# Mutating a minibinder against a Streptomyces peptidase inhibitor

The surface this binder covers on its target, a peptidase inhibitor from Streptomyces, consists of an exposed β-strand, neighboring aromatic side chains and part of the N-terminal segment. The 91-residue minibinder lays its third strand along that target strand and brings its second helix against a loop phenylalanine. Every structure here is computed, and every verdict on binding is drawn from those models rather than from measurement.

Target sequence: MRRRSLGVLAAAGALAASVGVSAPASADVSHPTCPRGAFCAYSATFEGGRLLLATQANWSGTLTNVQSTFNNGYPDPGADHVQLGYTAGGVSYSTCIHYAPGSGQYAHQWNNITIKSVRWRGEC

Starting binder: DEEEEEELEIEEVKEVLKDVVEEFGGYDFKVKLKYYGNGLYELTIEVKDPDAEDEDDPNYYELVLNFPIKDKEKALEWIKKNFEEFLKRLQ

The predicted pose of the binder on its target:
Amino acid sequence: MRRRSLGVLAAAGALAASVGVSAPASADVSHPTCPRGAFCAYSATFEGGRLLLATQANWSGTLTNVQSTFNNGYPDPGADHVQLGYTAGGVSYSTCIHYAPGSGQYAHQWNNITIKSVRWRGEC
Amino acid sequence: DEEEEEELEIEEVKEVLKDVVEEFGGYDFKVKLKYYGNGLYELTIEVKDPDAEDEDDPNYYELVLNFPIKDKEKALEWIKKNFEEFLKRLQ
């Protein structure tokens, strides 16, 4: 019994040829556009549009027009979840995002946020 | 209670989602609506895999939508559009 996040399956965005978006839900956990070990942000939902950020390290800056994110981090206690700092509607927020294919929610659809920081951390 | 501000109720979301699942042939689903304050919501939708044959351990597909509510109608429309896309990808 396990939930399958459509984010893992939904890399089908505008880059069908390069993203392999309908990867089977079988044993292959590869993500077609988000490198293993990276936290990724995209300009459209369902990891579509452009890959705006792929970082395997802590990151800070101002990344606008984010509509989906995917945490493809390696399982690594203490360093596999992401504390995401972002703004929405001019207000700052922070949330913890689990890595794939773990038991948490590792793929998020956003109604347009600005990412300000990515901090690798332990469990949420 | 986030009084004096437009609030999204889980039943309003469920109504939109029910309309969508009917168009796609019917799915069992669960929802969780989390409020972060200042109009920002996180909606988690779990859709049961209709083809799960095994035991009492059905697989669920999960969609997480994060959105502000400045305009409830536009938020519900955005939820609807993304849930439709989600179900298309399940088929």

At the outset, binder V64 and N66 pair through their backbones with target Q109 and N111, while binder Y60 and E62 pair with the target's N-terminal segment at R4 and L6. Binder Y36 and L40 lie against target Y93, and the helix surrounds target F46 with N82, E85, F86 and R89. Each trial mutates the incumbent, the best design so far, and is compared with it.

## Trial 1: D28K and F86Y

Binder D28 sits in a loop with no lasting target contact, while F86, on the second helix, touches target L6 and F46. The pair is predicted to destabilize the complex severely. No reliable docking emerges, so there are no new contacts to read, and the charge reversal cannot be separated from the added hydroxyl.

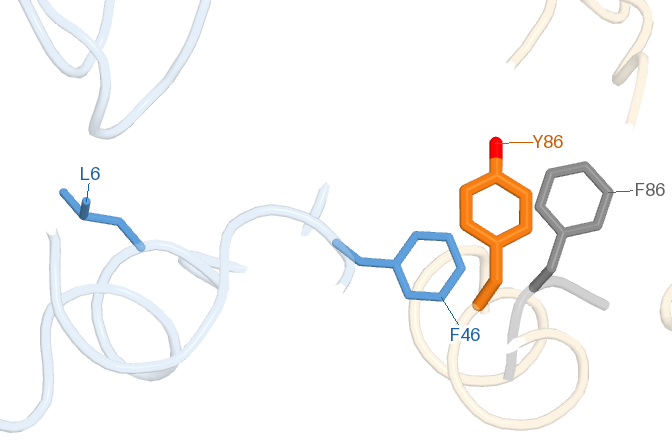
F86Y is shown with target L6 and F46, with the old side chain gray, the new one orange and target residues blue. These views use one predicted model apiece and draw its polar contacts as dashes; a bond that most other predictions lack is treated as absent in the text.

## Trial 2: N59A and E85K

Binder N59, in the loop before the third strand, touches target R4, and helix residue E85 rests against target F46. This variant underperforms in silico. The binder repositions, with A59 touching R4 and L9, and K85 keeping F46 while hydrogen bonding to target T45. These added contacts do not explain the decline.

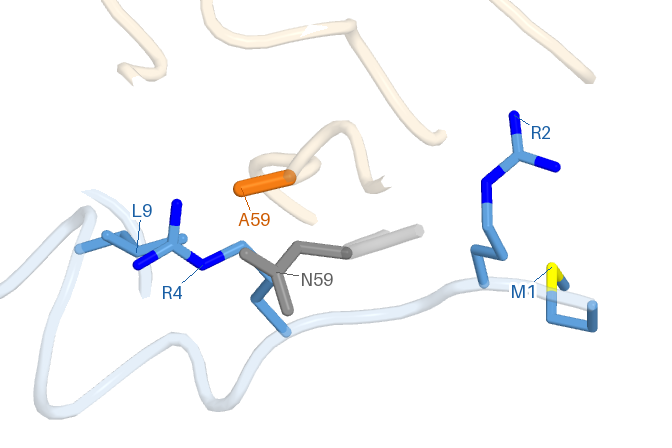
N59A is shown with target M1, R2, R4 and L9.

## Trial 3: K80R and F86Y

Binder K80 is a helix residue without a steady partner on the target, and F86 lies against target L6 and F46. The mutations are predicted to be deleterious. R80 finds no partner either, and Y86 retains only F46. In the altered pose, binder P68 reaches target A88, but E62 loses its backbone bond to target R4. A looser hold on the N-terminal segment may be the cost here.

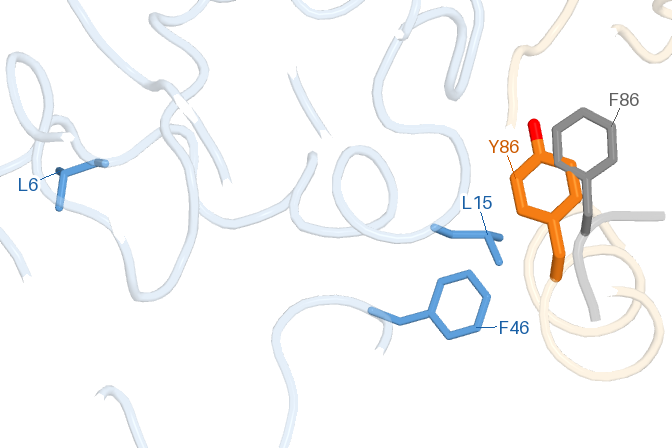
F86Y is shown with target L6, L15 and F46.

## Trial 4: D49T and L65K

Binder loop residue D49 makes no consistent target contact, whereas L65, in the third strand, leans on target Q109. Against the incumbent, the variant underperforms badly in silico, and its placement on the target is uncertain. Putting a charge at a hydrophobic position in the pairing strand is a plausible cause, although D49T may contribute.

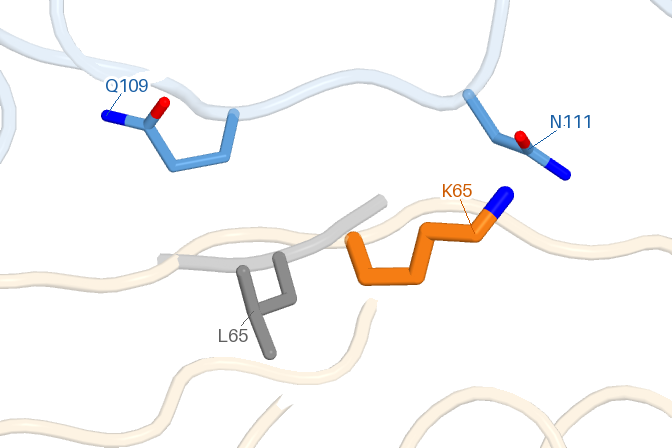
L65K is shown with target Q109 and N111.

## Trial 5: N66S and R89E

Binder N66 hydrogen bonds to target H108 and the Q109 backbone, touches W110, and pairs its main chain with Q109 and N111. R89, on the helix, lies against target F46. Together the mutations are predicted to be strongly deleterious, leaving no trustworthy model of the complex. Serine may be too short to cover W110, and glutamate is a poorer partner than arginine for an aromatic face. Either could be responsible.

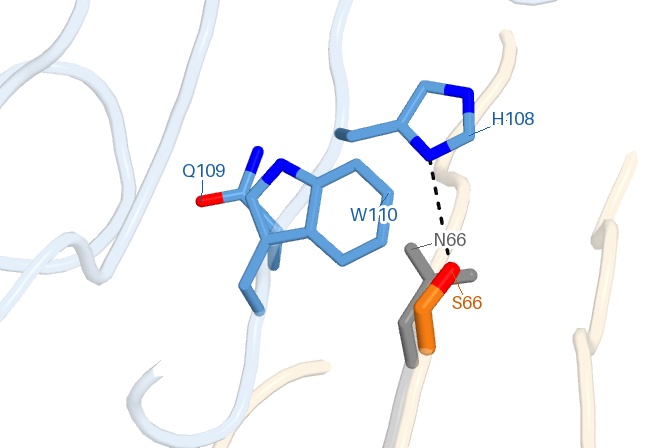
N66S is shown with target H108, Q109 and W110.

## Trial 6: N59A and P68Q

Binder N59 touches target R4, and P68, in the loop after the third strand, touches target N111. The pair is predicted to stabilize the complex and becomes the incumbent.

A59 has no steady contact, while Q68 reaches target A88 and hydrogen bonds to the G89 backbone. The binder settles differently: N38 trades target V91 for a hydrogen bond to Y93, and Y61 meets target P24. The bonds from binder T44 to target Q105 and from E62 to R4 disappear. Glutamine offers reach and hydrogen bond donors that proline lacks, and since N59A also appeared in the unsuccessful trial 2, P68Q is the likelier contributor, though it is not tested alone.

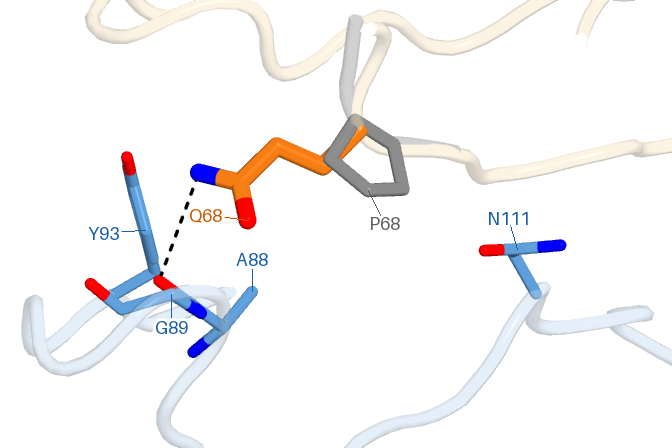
P68Q is shown with target A88, G89, Y93 and N111.

## Trial 7: E62D and E85Q

In the new incumbent, binder E62 lies against target G104 and hydrogen bonds to the Q105 backbone, while E85 touches target F46. These conservative changes are predicted to destabilize the complex. D62 only grazes target S103, G104 and Q105, and Q85 keeps F46. The binder moves, gaining a salt bridge from D49 to target R4 but losing the N38 bond to Y93 and the Y61 contact with P24. Aspartate probably falls short of glutamate's partner without finding a substitute.

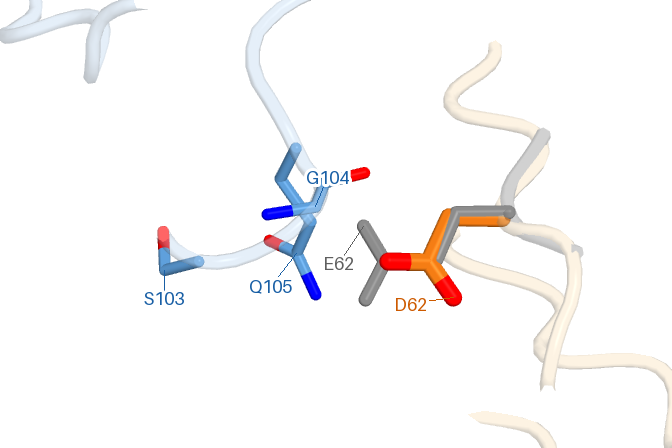
E62D is shown with target S103, G104 and Q105, with the old binder laid onto the new pose.

## Trial 8: V64E and E85R

Binder V64 touches target Q105 and H108 and pairs with the Q109 backbone, and E85 borders target F46. The predicted effect is sharply deleterious. E64 keeps the pairing and hydrogen bonds to H108, while R85 holds F46 and bonds to target T45. However, the pose changes, and hydrogen bonds vanish from binder N38 to Y93, E62 to Q105 and N66 to H108. Glutamate may compete with N66 for the histidine, and it suits a strand less well than valine.

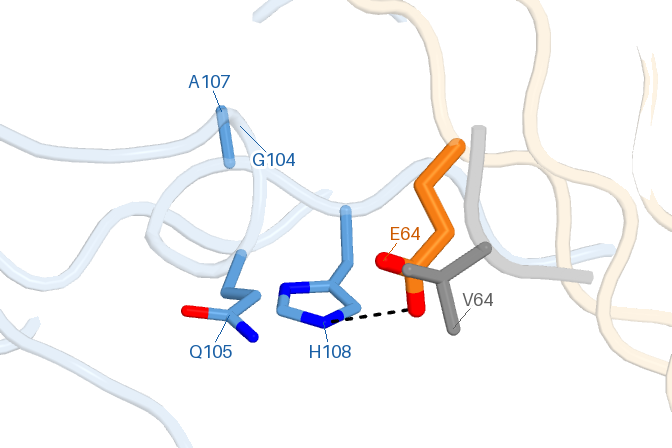
V64E is shown with target G104, Q105, A107 and H108.

## Trial 9: E62I and L65F

Both mutations fall in the binder's third strand, where E62 engages target G104 and Q105, and L65 touches target Q109. The design underperforms in silico by a wide margin. I62 touches Q105 without a hydrogen bond. F65 keeps Q109 and reaches target F46, while binder L63 loses F46 and N38 loses its bond to Y93. The larger ring may displace L63, and isoleucine cannot replace the polar interaction.

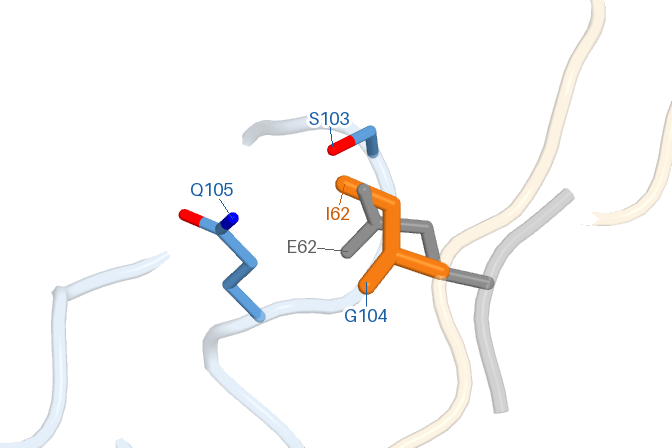
E62I is shown with target S103, G104 and Q105.

## Trial 10: E85K and F86R

Binder E85 and F86 sit side by side against target F46. Making both basic is predicted to destabilize the complex greatly. Each still touches F46, and K85 bonds to target T45, but the N38 bond to Y93 and the Y61 contact with P24 are lost. A charge at 86, where a hydrophobic ring met the target, is the more likely liability.

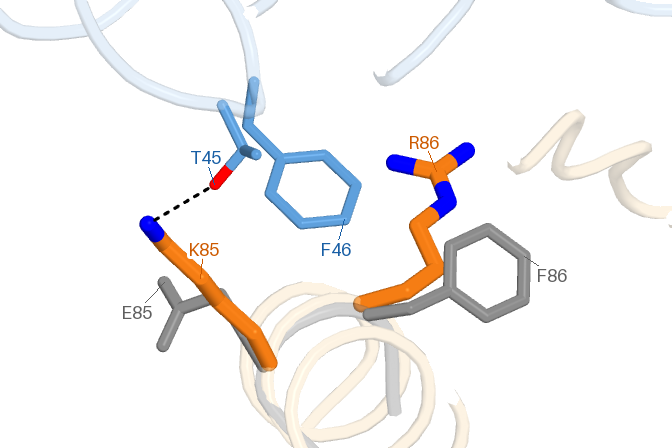
E85K and F86R are shown with target T45 and F46.

## Trial 11: N66V and F86Y

Binder N66 bonds to target H108, Q109 and N111 and touches W110, while F86 contacts target F46. The combination is predicted to be neutral, so the incumbent stays. V66 gives up the side-chain hydrogen bonds but preserves the backbone pairing and the W110 contact, and Y86 keeps F46. Valine's preference for strands may compensate, and tyrosine appears tolerable in this background. The N38 bond to Y93 and the Y61 contact with P24 go here too, so their loss alone is unlikely to explain the earlier setbacks.

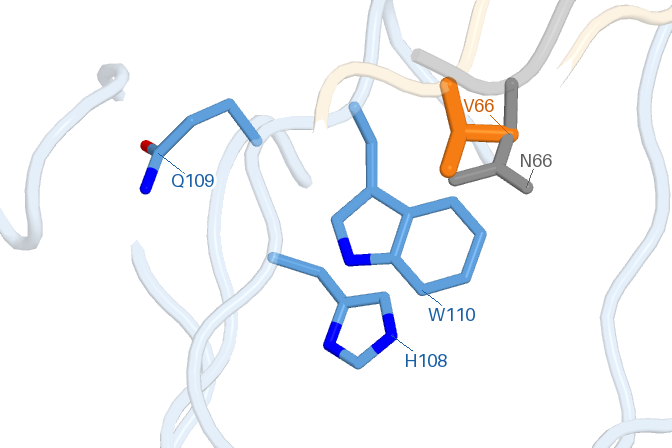
N66V is shown with target H108, Q109 and W110.

## Trial 12: N66F and R89E

Binder N66 lies along target H108 through N111, and R89 flanks target F46. A large destabilization is predicted, with no dependable binding mode. Phenylalanine may crowd H108 and W110, but R89E is shared with trial 5 and could account for both results.

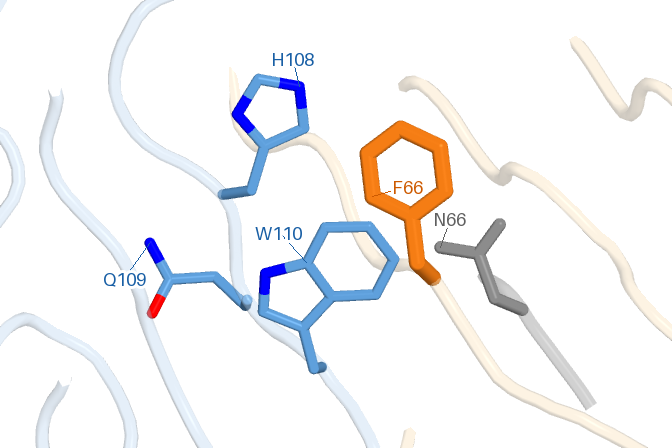
N66F is shown with target H108, Q109 and W110.

## Trial 13: Y36K and E62T

Binder Y36, in the first strand, rests on target Y93, and E62 contacts target G104 and the Q105 backbone. This variant outperforms the incumbent in silico and replaces it.

K36 merely brushes target Y86, Y93 and T95, while T62 pairs its backbone with target S22. Binder N38 returns to target V91 at the expense of its Y93 bond, and N82 loses its bond to target T45. Threonine is small, polar and strand-favoring, which may let the strand pair with the N-terminal segment in a way not seen with aspartate or isoleucine. The share owed to Y36K is unresolved.

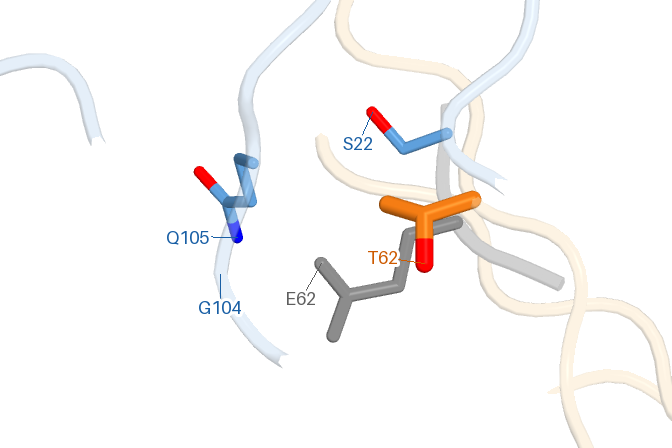
E62T is shown with target S22, G104 and Q105.

## Trial 14: N66V and E85K

Binder N66 still bonds to target H108, Q109 and N111 beside W110, and E85 still touches target F46. In silico, the variant is on a par with the incumbent and is not kept. V66 again retains the pairing and W110, K85 adds a bond to target T45, and binder I69 loses target N111. The asparagine's side-chain bonds look dispensable, and the tolerance of K85 points toward F86R as the problem in trial 10.

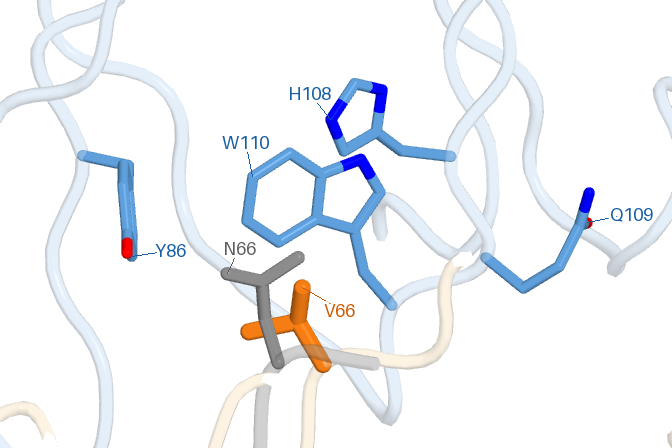
N66V is shown with target Y86, H108, Q109 and W110.

## Trial 15: Y61W and N66W

Binder Y61 lies against target A23 and P24, and N66 occupies its site by target H108 and W110. The two tryptophans are predicted to be highly deleterious. W61 makes no steady contact, while W66 touches H108 and W110 and keeps the backbone pairing. The binder shifts, with N82 regaining target T45 and I69 losing N111. The loss of the contact with A23 and P24, or excess bulk at 66, could be to blame.

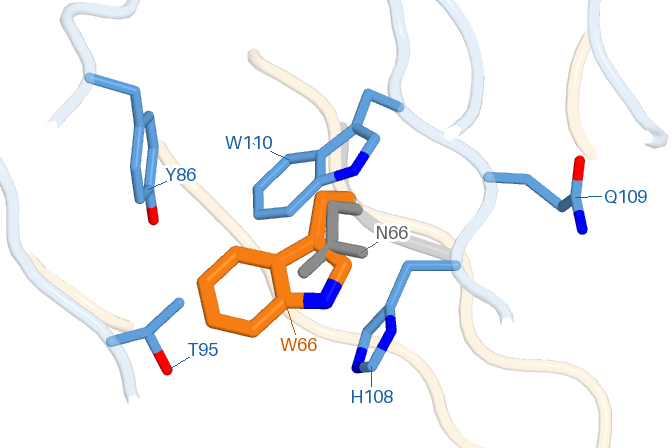
N66W is shown with target Y86, T95, H108, Q109 and W110.

## Trial 16: T44F and F86L

Binder T44, in the second strand, scarcely reaches target Q105, and F86 now touches target V21 and F46. The prediction is neutral, leaving the incumbent in place. F44 settles against Q105, and L86 keeps both partners. Binder L63 gains target V21 and Q109, and Q68 bonds to the A88 backbone, while I69 loses N111. The extra contacts bring no clear predicted benefit, but position 86 apparently needs no aromatic ring.

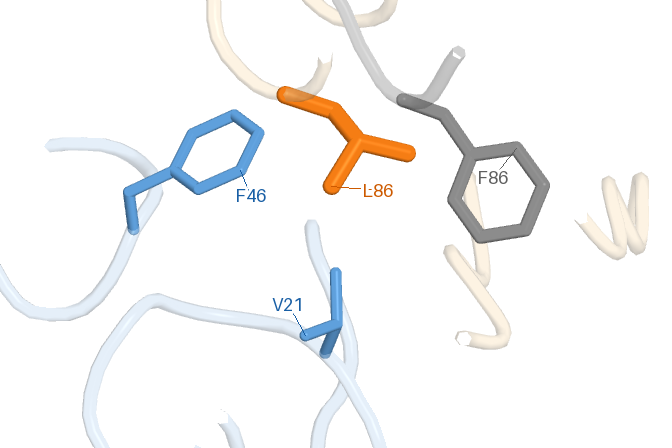
F86L is shown with target V21 and F46.

## The resulting design

The best design comes from trial 13 and carries Y36K, N59A, E62T and P68Q. It far outperforms the starting binder in silico, and its interface is modelled with confidence.

Final binder: DEEEEEELEIEEVKEVLKDVVEEFGGYDFKVKLKYKGNGLYELTIEVKDPDAEDEDDPAYYTLVLNFQIKDKEKALEWIKKNFEEFLKRLQ

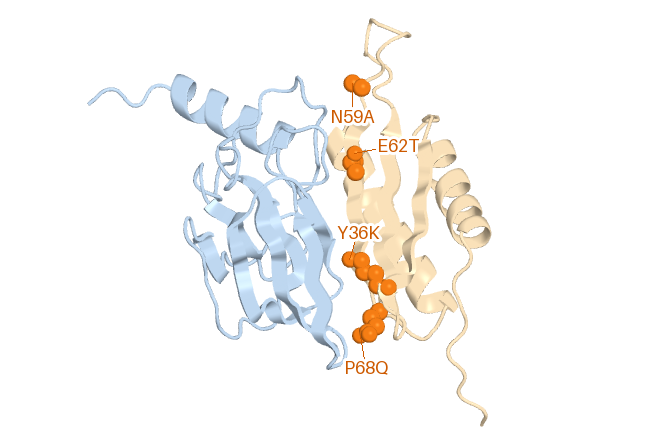
The whole final complex is shown with the target pale blue, the binder pale orange and the side chains that differ from the start as orange spheres.

## What this target asks of a binder

The predictions favor a binder strand that pairs with the target on both sides, through 64 and 66 with target Q109 and N111, and through 62 with S22. They favor threonine at 62, valine at 64, leucine at 65, and asparagine or valine at 66. At the ends of the strand, the best model has tyrosine at 61 against target A23 and P24, and glutamine at 68 reaching A88 and G89.

Around target F46, the models accept phenylalanine, leucine or, in one background, tyrosine at binder 86, and either glutamate or lysine at 85. Binder L63, N82 and R89 complete that patch. Elsewhere, W78 covers target W110 and N111, and G37, N38 and L40 hold the patch formed by target Y86, V91 and Y93.

The predictions disfavor variants with charges at 64, 65 or 86, larger aromatics at 61, 65 or 66, aspartate or isoleucine at 62, or glutamate at 89. Because every mutation came with a partner, these warnings are inferences. Overall, the models favor compact side chains that preserve the strand pairing, and an added contact alone is a poor guide to improvement.